# Designing a minibinder for ketohydroxyglutarate aldolase

How does a small protein grip a surface where greasy side chains lie among polar and charged ones? It must cover the first kind without leaving the second short of partners. That is the problem at this site on ketohydroxyglutarate aldolase from Planctomycetia, whose sequence here may be a single domain.

Target: MAEPMKVIVTLDDKHVPEIEQIAAQCEAAGMKVMSQLEMLGQITGDVDPKLQAALREIPGVLSVEESKDVQL

Starting binder, 91 residues: GKLDLNSSNIKDVTKEKADELVAKAKELGIKVELTPDEKAYPHPLIRNAPNFWQFRFKDKDSGEGYEIAARFVSEKAKEDFFRIFRDVFLN

Folding the sequences together gives this model.
């Protein structure tokens, strides 16, 4: 009963034009992609914590960070 | 710096306030993006990470959804952004 981990995938600037292709690779690795933020070079979504490390190995991914939701 | 998320102070969320936040953040060189968000959600939501911040809300006047997202290159940039957010949304 693992809860999905909310993550932010940041792309290096060189790969930002390929954000749609990289988002598809994130999905193939098990990430449910929710937003593609082209101006920021970031992809947001949810992933099983056990699969998170694979996202960092996708070419063009600079970092993967866990995010926290705060309900107002 | 810490984000002060006292929910009793976040009322009357409007696109006008979001536009003000975006304009002020851009004056400081902070990468920020305001986009329409057609997905419904019951309450305003902040998503926070070390170099990312997102605020999803419904405009009080129109009921239309929006998302502000920001990317930070430094802790100072994030602190400056949160100061602006507090001034715009929590007063």
């Amino acid at each position: 009963m693992a809860e999905p981990m909310k993550v932010i995938v940041t792309l290096d600037d060189k790969h930002v034009p390929e954000i749609e292709q990289i988002a598809a690779q994130c999905e193939a690795a098990g990430m449910k992609v929710m937003s593609q933020l082209e101006m920021l070079g970031q992809i947001t979504g949810d992933v099983d914590p056990k699969l998170q490390a694979a996202l960092r190995e996708i070419p063009g991914v600079l970092s993967v960070e866990e995010s926290k939701d705060v309900q107002l | 710096g810490k984000l002060d998320l006292n929910s009793s102070n976040i009322k009357d969320v409007t696109k006008e306030k979001a536009d003000e936040l975006v304009a002020k953040a851009k004056e400081l060189g902070i990468k920020v993006e305001l986009t329409p968000d057609e997905k419904a959600y019951p309450h305003p939501l902040i998503r926070n990470a070390p170099n990312f911040w997102q605020f999803r809300f419904k405009d009080k006047d129109s009921g239309e959804g929006y998302e502000i997202a920001a990317r930070f290159v430094s802790e100072k940039a994030k602190e400056d952004f949160f100061r602006i957010f507090r001034d715009v949304f929590l007063n």

Every structure and outcome here comes from a computer model's prediction, and none is measured. All changes are to the binder. Each trial is made from, and compared with, the best design so far, and its changes carry forward only if it improves on that design.

## Trial 1

Problem: Does I46→S/E67→V leave predicted binding unchanged?

Solution: No, it goes down. The binder's second strand loses a hydrophobic side chain and its fourth loses a charge. Neither this variant nor the starting design docks reliably, so contacts cannot explain the drop.

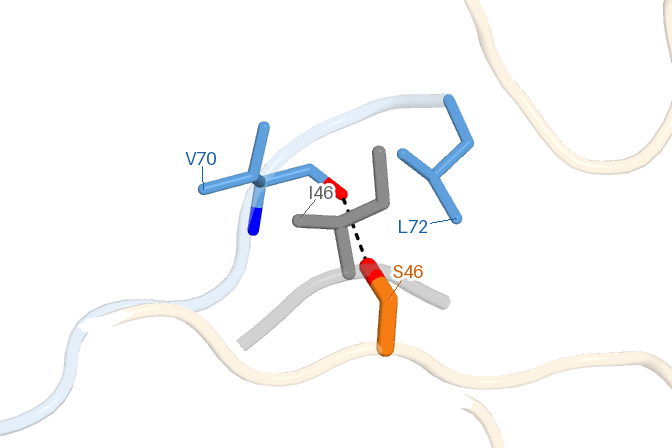
I46→S near target V70 and L72, with the old side chain gray, the new one orange and the target's residues blue. Here and below, any dashes link polar atoms that lie close in one sampled model; the description keeps to bonds found in a majority of the models.

## Trial 2

Problem: Is the predicted effect of L45→W/R47→P on affinity enhancing, neutral or detrimental?

Solution: Detrimental. Both changes lie in the second strand. Proline lacks a backbone NH and often disrupts strands, but with the pose still uncertain, neither change can be singled out.

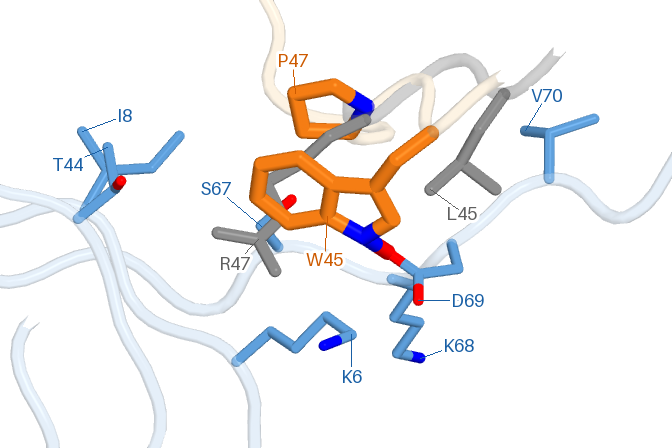
L45→W/R47→P near target I8, S67, D69 and V70.

## Trial 3

Problem: Is F52→R a predicted improvement over the best design so far?

Solution: No, it is a step backward. An aromatic ring in the third strand becomes a flexible, charged chain. The ring may offer useful packing, though there is no dependable pose to show it.

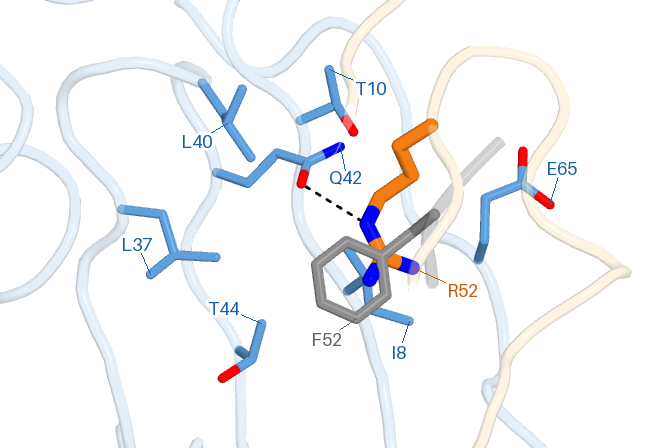
F52→R near target I8, L37, L40 and Q42.

## Trial 4

Problem: What is the effect of E33→H on modelled binding?

Solution: Positive. The binder now docks in a well-defined way, with H33, in its first strand, resting against target M39. A largely uncharged ring plausibly suits methionine better than a carboxylate does.

In this pose, the binder's second strand pairs with the target's tail, through backbone hydrogen bonds from I46 to target V70 and from N48 to target K68. E33→H is kept.

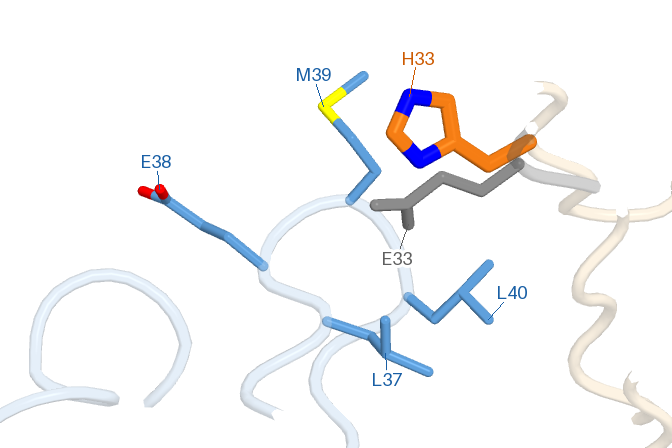
E33→H near target L37, M39 and L40.

## Trial 5

Problem: If R47→S were the only difference from the best design so far, would predicted binding stay the same?

Solution: No, it would decrease. R47 reaches from the second strand to hydrogen-bond with target S67 and the backbone of target V7 and G45. It also lies against target I8 and forms a salt bridge with target D69. Serine manages only a hydrogen bond to D69, probably because it lacks the reach and charge.

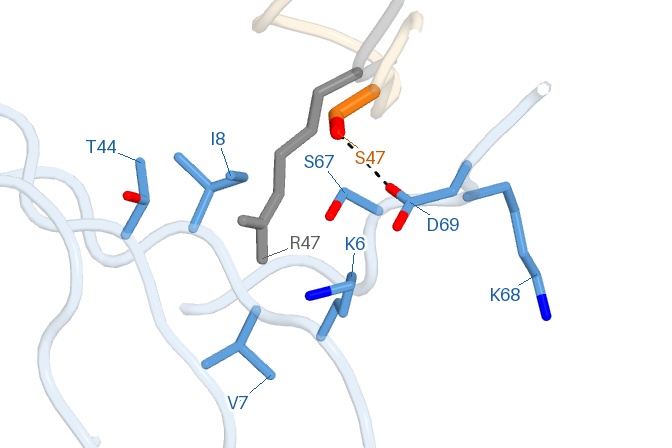
R47→S near target V7, I8, S67 and D69.

## Trial 6

Problem: Does L28→K/R47→I leave modelled binding unchanged?

Solution: No, it falls sharply, and the pose becomes unreliable. Isoleucine cannot make arginine's hydrogen bonds or salt bridge. L28, in the first helix, has no consistent contact with the target, but lysine there might disturb the binder's fold. Either change could be responsible.

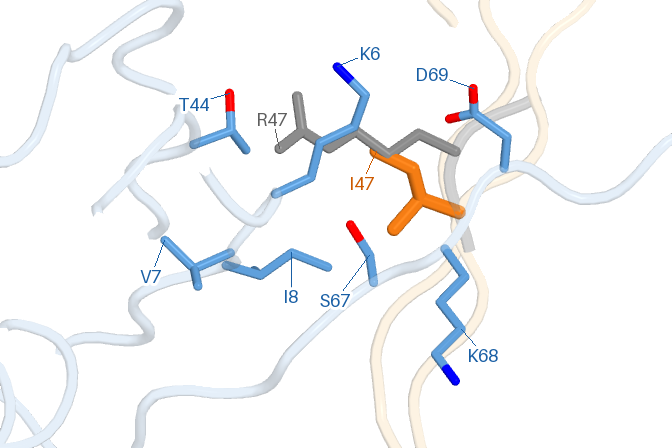
R47→I near target I8, S67 and D69.

## Trial 7

Problem: How would you classify the predicted effect of R47→K/A69→R: enhancing, neutral or detrimental?

Solution: Strongly detrimental, with no trustworthy pose left. Lysine keeps the positive charge at 47, though with fewer hydrogen-bond donors. A69, in the fourth strand, only grazes target L37 and L40, and a bulky, charged arginine may fit poorly beside those leucines. The two effects cannot be separated here.

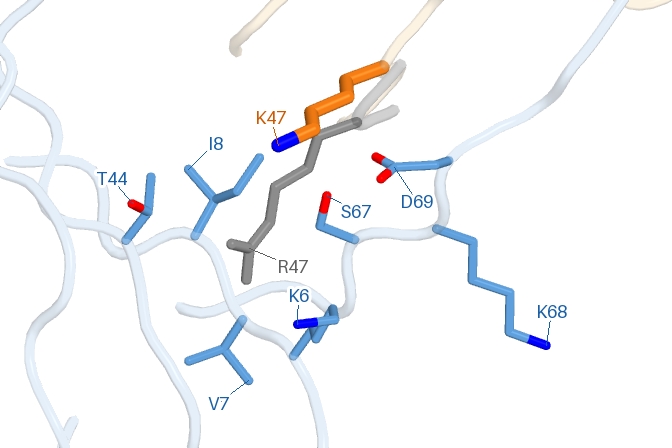
R47→K near target I8, S67 and D69.

## Trial 8

Problem: Is R71→Q expected to bind better than the best design so far?

Solution: No, it is a large step backward. R71, in the fourth strand, hydrogen-bonds to the backbone of target L11 and L40 and lies against target L40 and Q42. Shorter, neutral glutamine probably cannot span those backbone oxygens, and the model no longer places the binder with confidence.

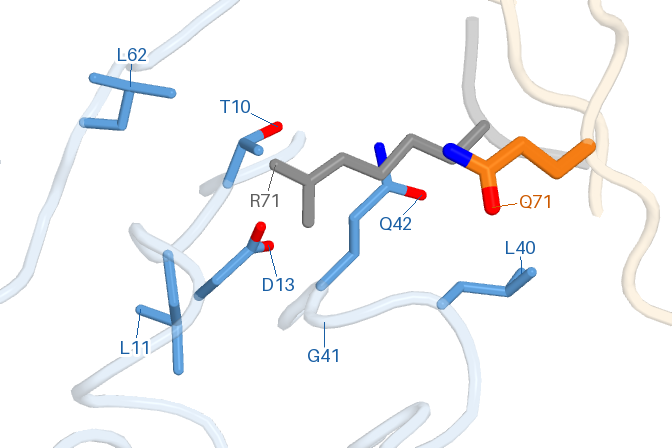
R71→Q near target L11, L40 and Q42.

## Trial 9

Problem: What does H43→V/A49→K do to predicted binding?

Solution: Negative, and strongly so. Before the changes, loop residue H43 sits against target L72, and A49, in the second strand, against target S67. Afterward the docking is uncertain. Lysine may crowd a space that suits alanine, but this pair alone cannot show it.

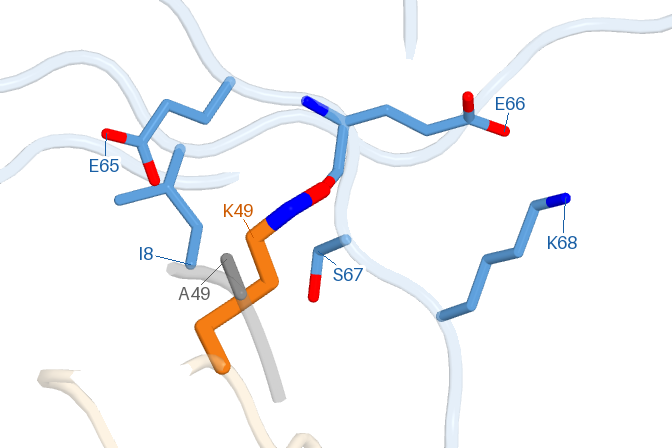
A49→K near target E65, S67 and K68.

## Trial 10

Problem: If S7→V/I46→D/F52→Y/R71→V were the only changes, would modelled binding hold steady?

Solution: No, it would drop steeply, and the pose dissolves. Loop residue S7 merely brushes target L72, but the others are well engaged. Aspartate puts a charge where I46 covers that leucine. Tyrosine adds a hydroxyl where F52 nestles among target I8, L37, L40, Q42 and T44. Valine cannot make R71's hydrogen bonds. Any of these could contribute.

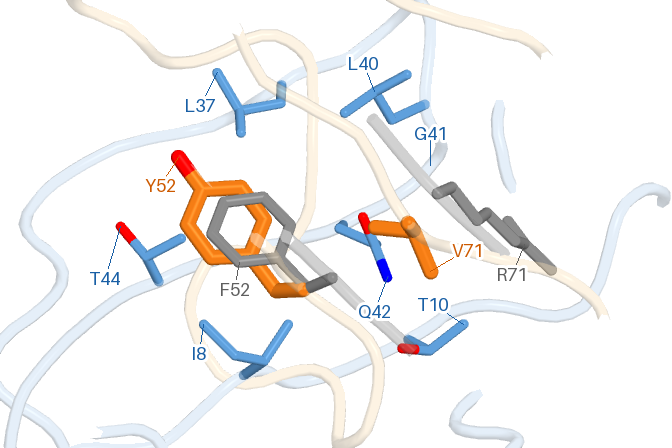
F52→Y/R71→V, laid onto the earlier design's pose, near target I8, L37, L40 and Q42.

## Trial 11

Problem: Does F52→P/A70→G leave expected binding where it is?

Solution: No, it goes far down, with no settled pose. Proline removes the ring that covers the target's hydrophobic patch. A70, in the fourth strand, only skims target L40 and Q42, but glycine adds flexibility. Both replacements tend to weaken strands, so the fold may suffer too.

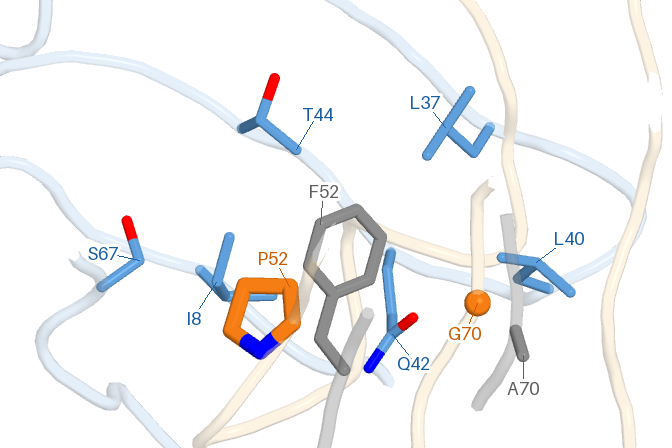
F52→P/A70→G, laid onto the earlier design's pose, near target I8, L37, L40 and Q42.

## Trial 12

Problem: Is N48→E/P50→Y enhancing, neutral or detrimental to predicted affinity?

Solution: Detrimental. N48 pairs its backbone with target K68, and P50, in the following loop, leans on target E65. The variant has no clear pose. Glutamate could make the same backbone bond, so that contact does not explain the loss; a change in loop shape might.

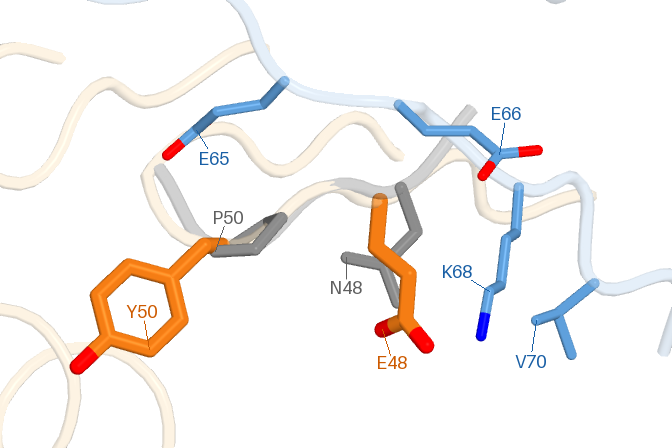
N48→E/P50→Y near target E65, E66 and K68.

## Trial 13

Problem: Does P50→E improve on the best design so far in modelled binding?

Solution: No, it is a step back. Proline's packing on target E65 gives way to a backbone hydrogen bond, but two negative charges now sit close together. Their repulsion, along with the loss of proline's rigidity, may outweigh the new bond.

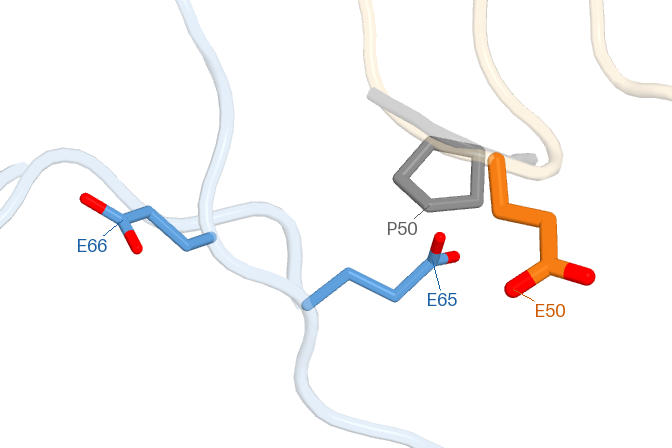
P50→E near target E65 and E66.

## Trial 14

Problem: How does H43→V/A69→S affect predicted binding?

Solution: Positive, by a wide margin. V43 gives up histidine's contact with target L72 and lightly touches target Q71, while S69 grazes the same target leucines as alanine did. R71 gains contact with target T10, and F52 loses it with target Q42. These small shifts do not explain so large a gain.

Both changes are kept. Valine can evidently be tolerated at 43, which casts suspicion on A49→K in trial 9.

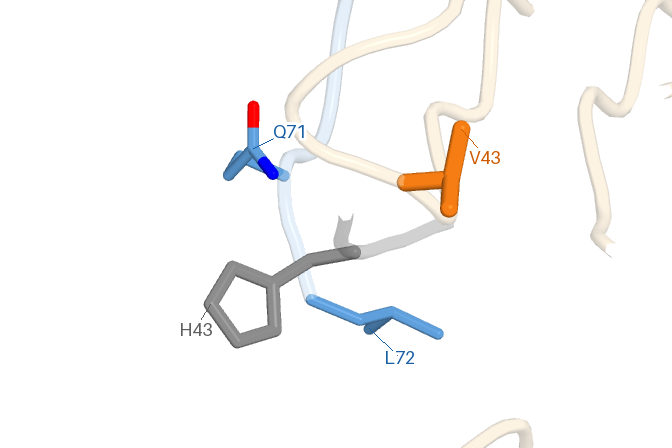
H43→V near target Q71 and L72.

## Trial 15

Problem: If only K31→M/P42→I/N51→I/S69→N were changed, would predicted binding remain the same?

Solution: No, it would decrease greatly, and the docking becomes doubtful. Methionine cannot keep loop residue K31's salt bridge to target D13. Isoleucine cannot keep loop residue N51's side-chain hydrogen bonds to target T10 and S63. P42 and S69 touch the target only lightly. The lost polar contacts are plausible causes, but no change is isolated.

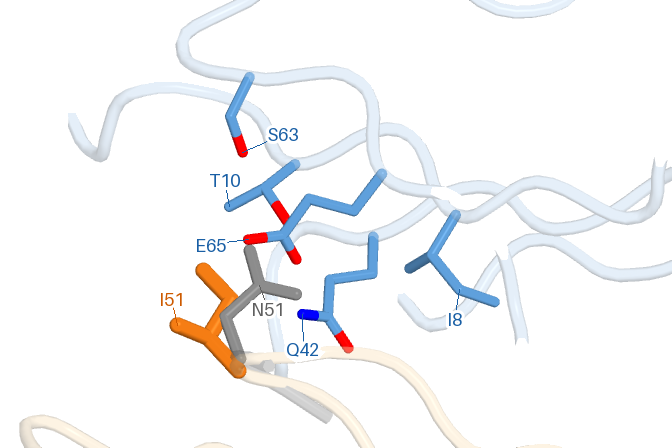
N51→I near target T10, Q42 and S63.

## Trial 16

Problem: Does I10→L/N51→H leave predicted binding unchanged?

Solution: Yes, about unchanged. H51 retains the backbone bond to target Q42 and trades asparagine's bonds to target T10 and S63 for hydrogen bonds and packing with target E65. Loop residue 10 loosens its hold on target L72. Gains and losses seem to cancel, and the pair is set aside.

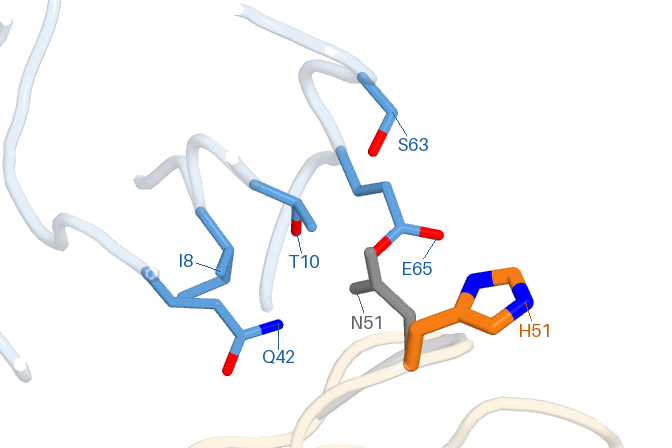
N51→H near target T10, Q42, S63 and E65.

## Trial 17

Problem: Would you class the modelled effect of L5→I/I10→L/R47→S/N51→H as enhancing, neutral or detrimental?

Solution: Enhancing. L10 and H51 behave as in trial 16, so the difference lies with the other two changes. Loop residue I5 packs against target L72, which leucine only brushed. S47 trades arginine's salt bridge and packing for a hydrogen bond to target D69.

Since R47→S alone lowered predicted binding earlier, L5→I is the likelier help, but the background has changed and this remains an inference. All four changes are kept.

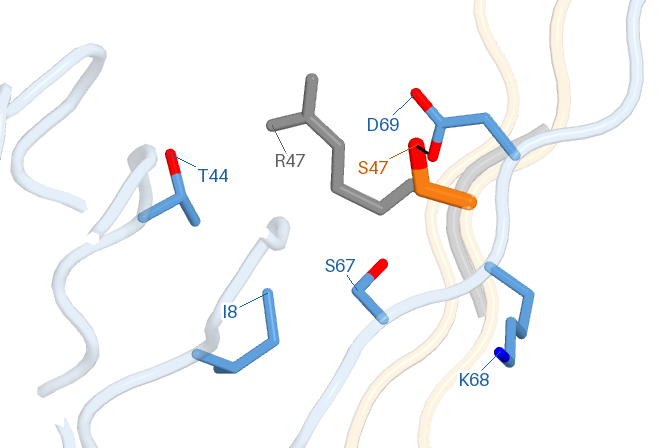
R47→S near target I8, S67 and D69.

## Trial 18

Problem: Is S47→K/A70→S a predicted improvement over the best design so far?

Solution: Yes, an improvement. K47 restores the salt bridge with target D69 and lays its chain against target I8 and S67. S70, like alanine, scarcely meets target L40 and Q42. Nearby, V43 settles against target Q71 and I46 against target L72.

Lysine offers the clearer explanation, though it is not tested alone. Its fit here also points toward A69→R as the trouble in trial 7. Both changes are kept.

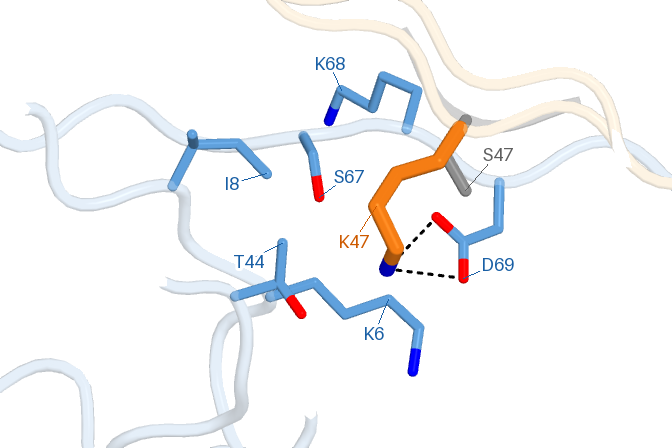
S47→K near target I8, S67 and D69.

## What this target wants

The design from trial 18 is the best overall, with a confident pose and far better predicted binding than the start. It carries L5→I/I10→L/E33→H/H43→V/R47→K/N51→H/A69→S/A70→S.

Final binder: GKLDINSSNLKDVTKEKADELVAKAKELGIKVHLTPDEKAYPVPLIKNAPHFWQFRFKDKDSGEGYEISSRFVSEKAKEDFFRIFRDVFLN

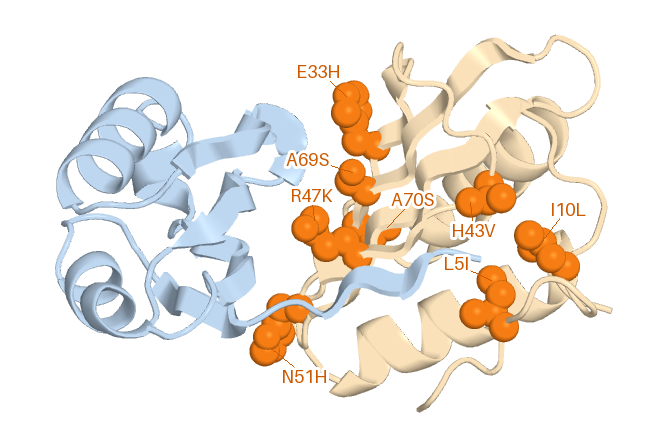
The whole final complex, with the target pale blue, the binder pale orange and side chains that differ from the start as orange spheres.

The predictions favor a binder that pairs its backbone with the target's tail: P44 with target L72, I46 with target V70, and N48 with target K68. Hydrophobic side chains at binder positions 5, 43 and 46 gather around target L72.

Beside that pairing, they favor phenylalanine at 52 over target I8 and L37, and histidine at 33 against target M39. Arginine at 71 reaches the backbone of target L11 and L40 and joins binder K31 in salt bridges with target D13. A long, positive side chain suits 47, opposite target D69, although serine is tolerated in one combination. Position 51 accepts a polar residue, asparagine or histidine.

The predictions argue against shortening R71, placing a charge at 52, or putting an acid at 50 beside target E65. On weaker evidence from combined changes, they also disfavor long, charged residues at 49 and 69, and proline or glycine within the binder's contacting strands.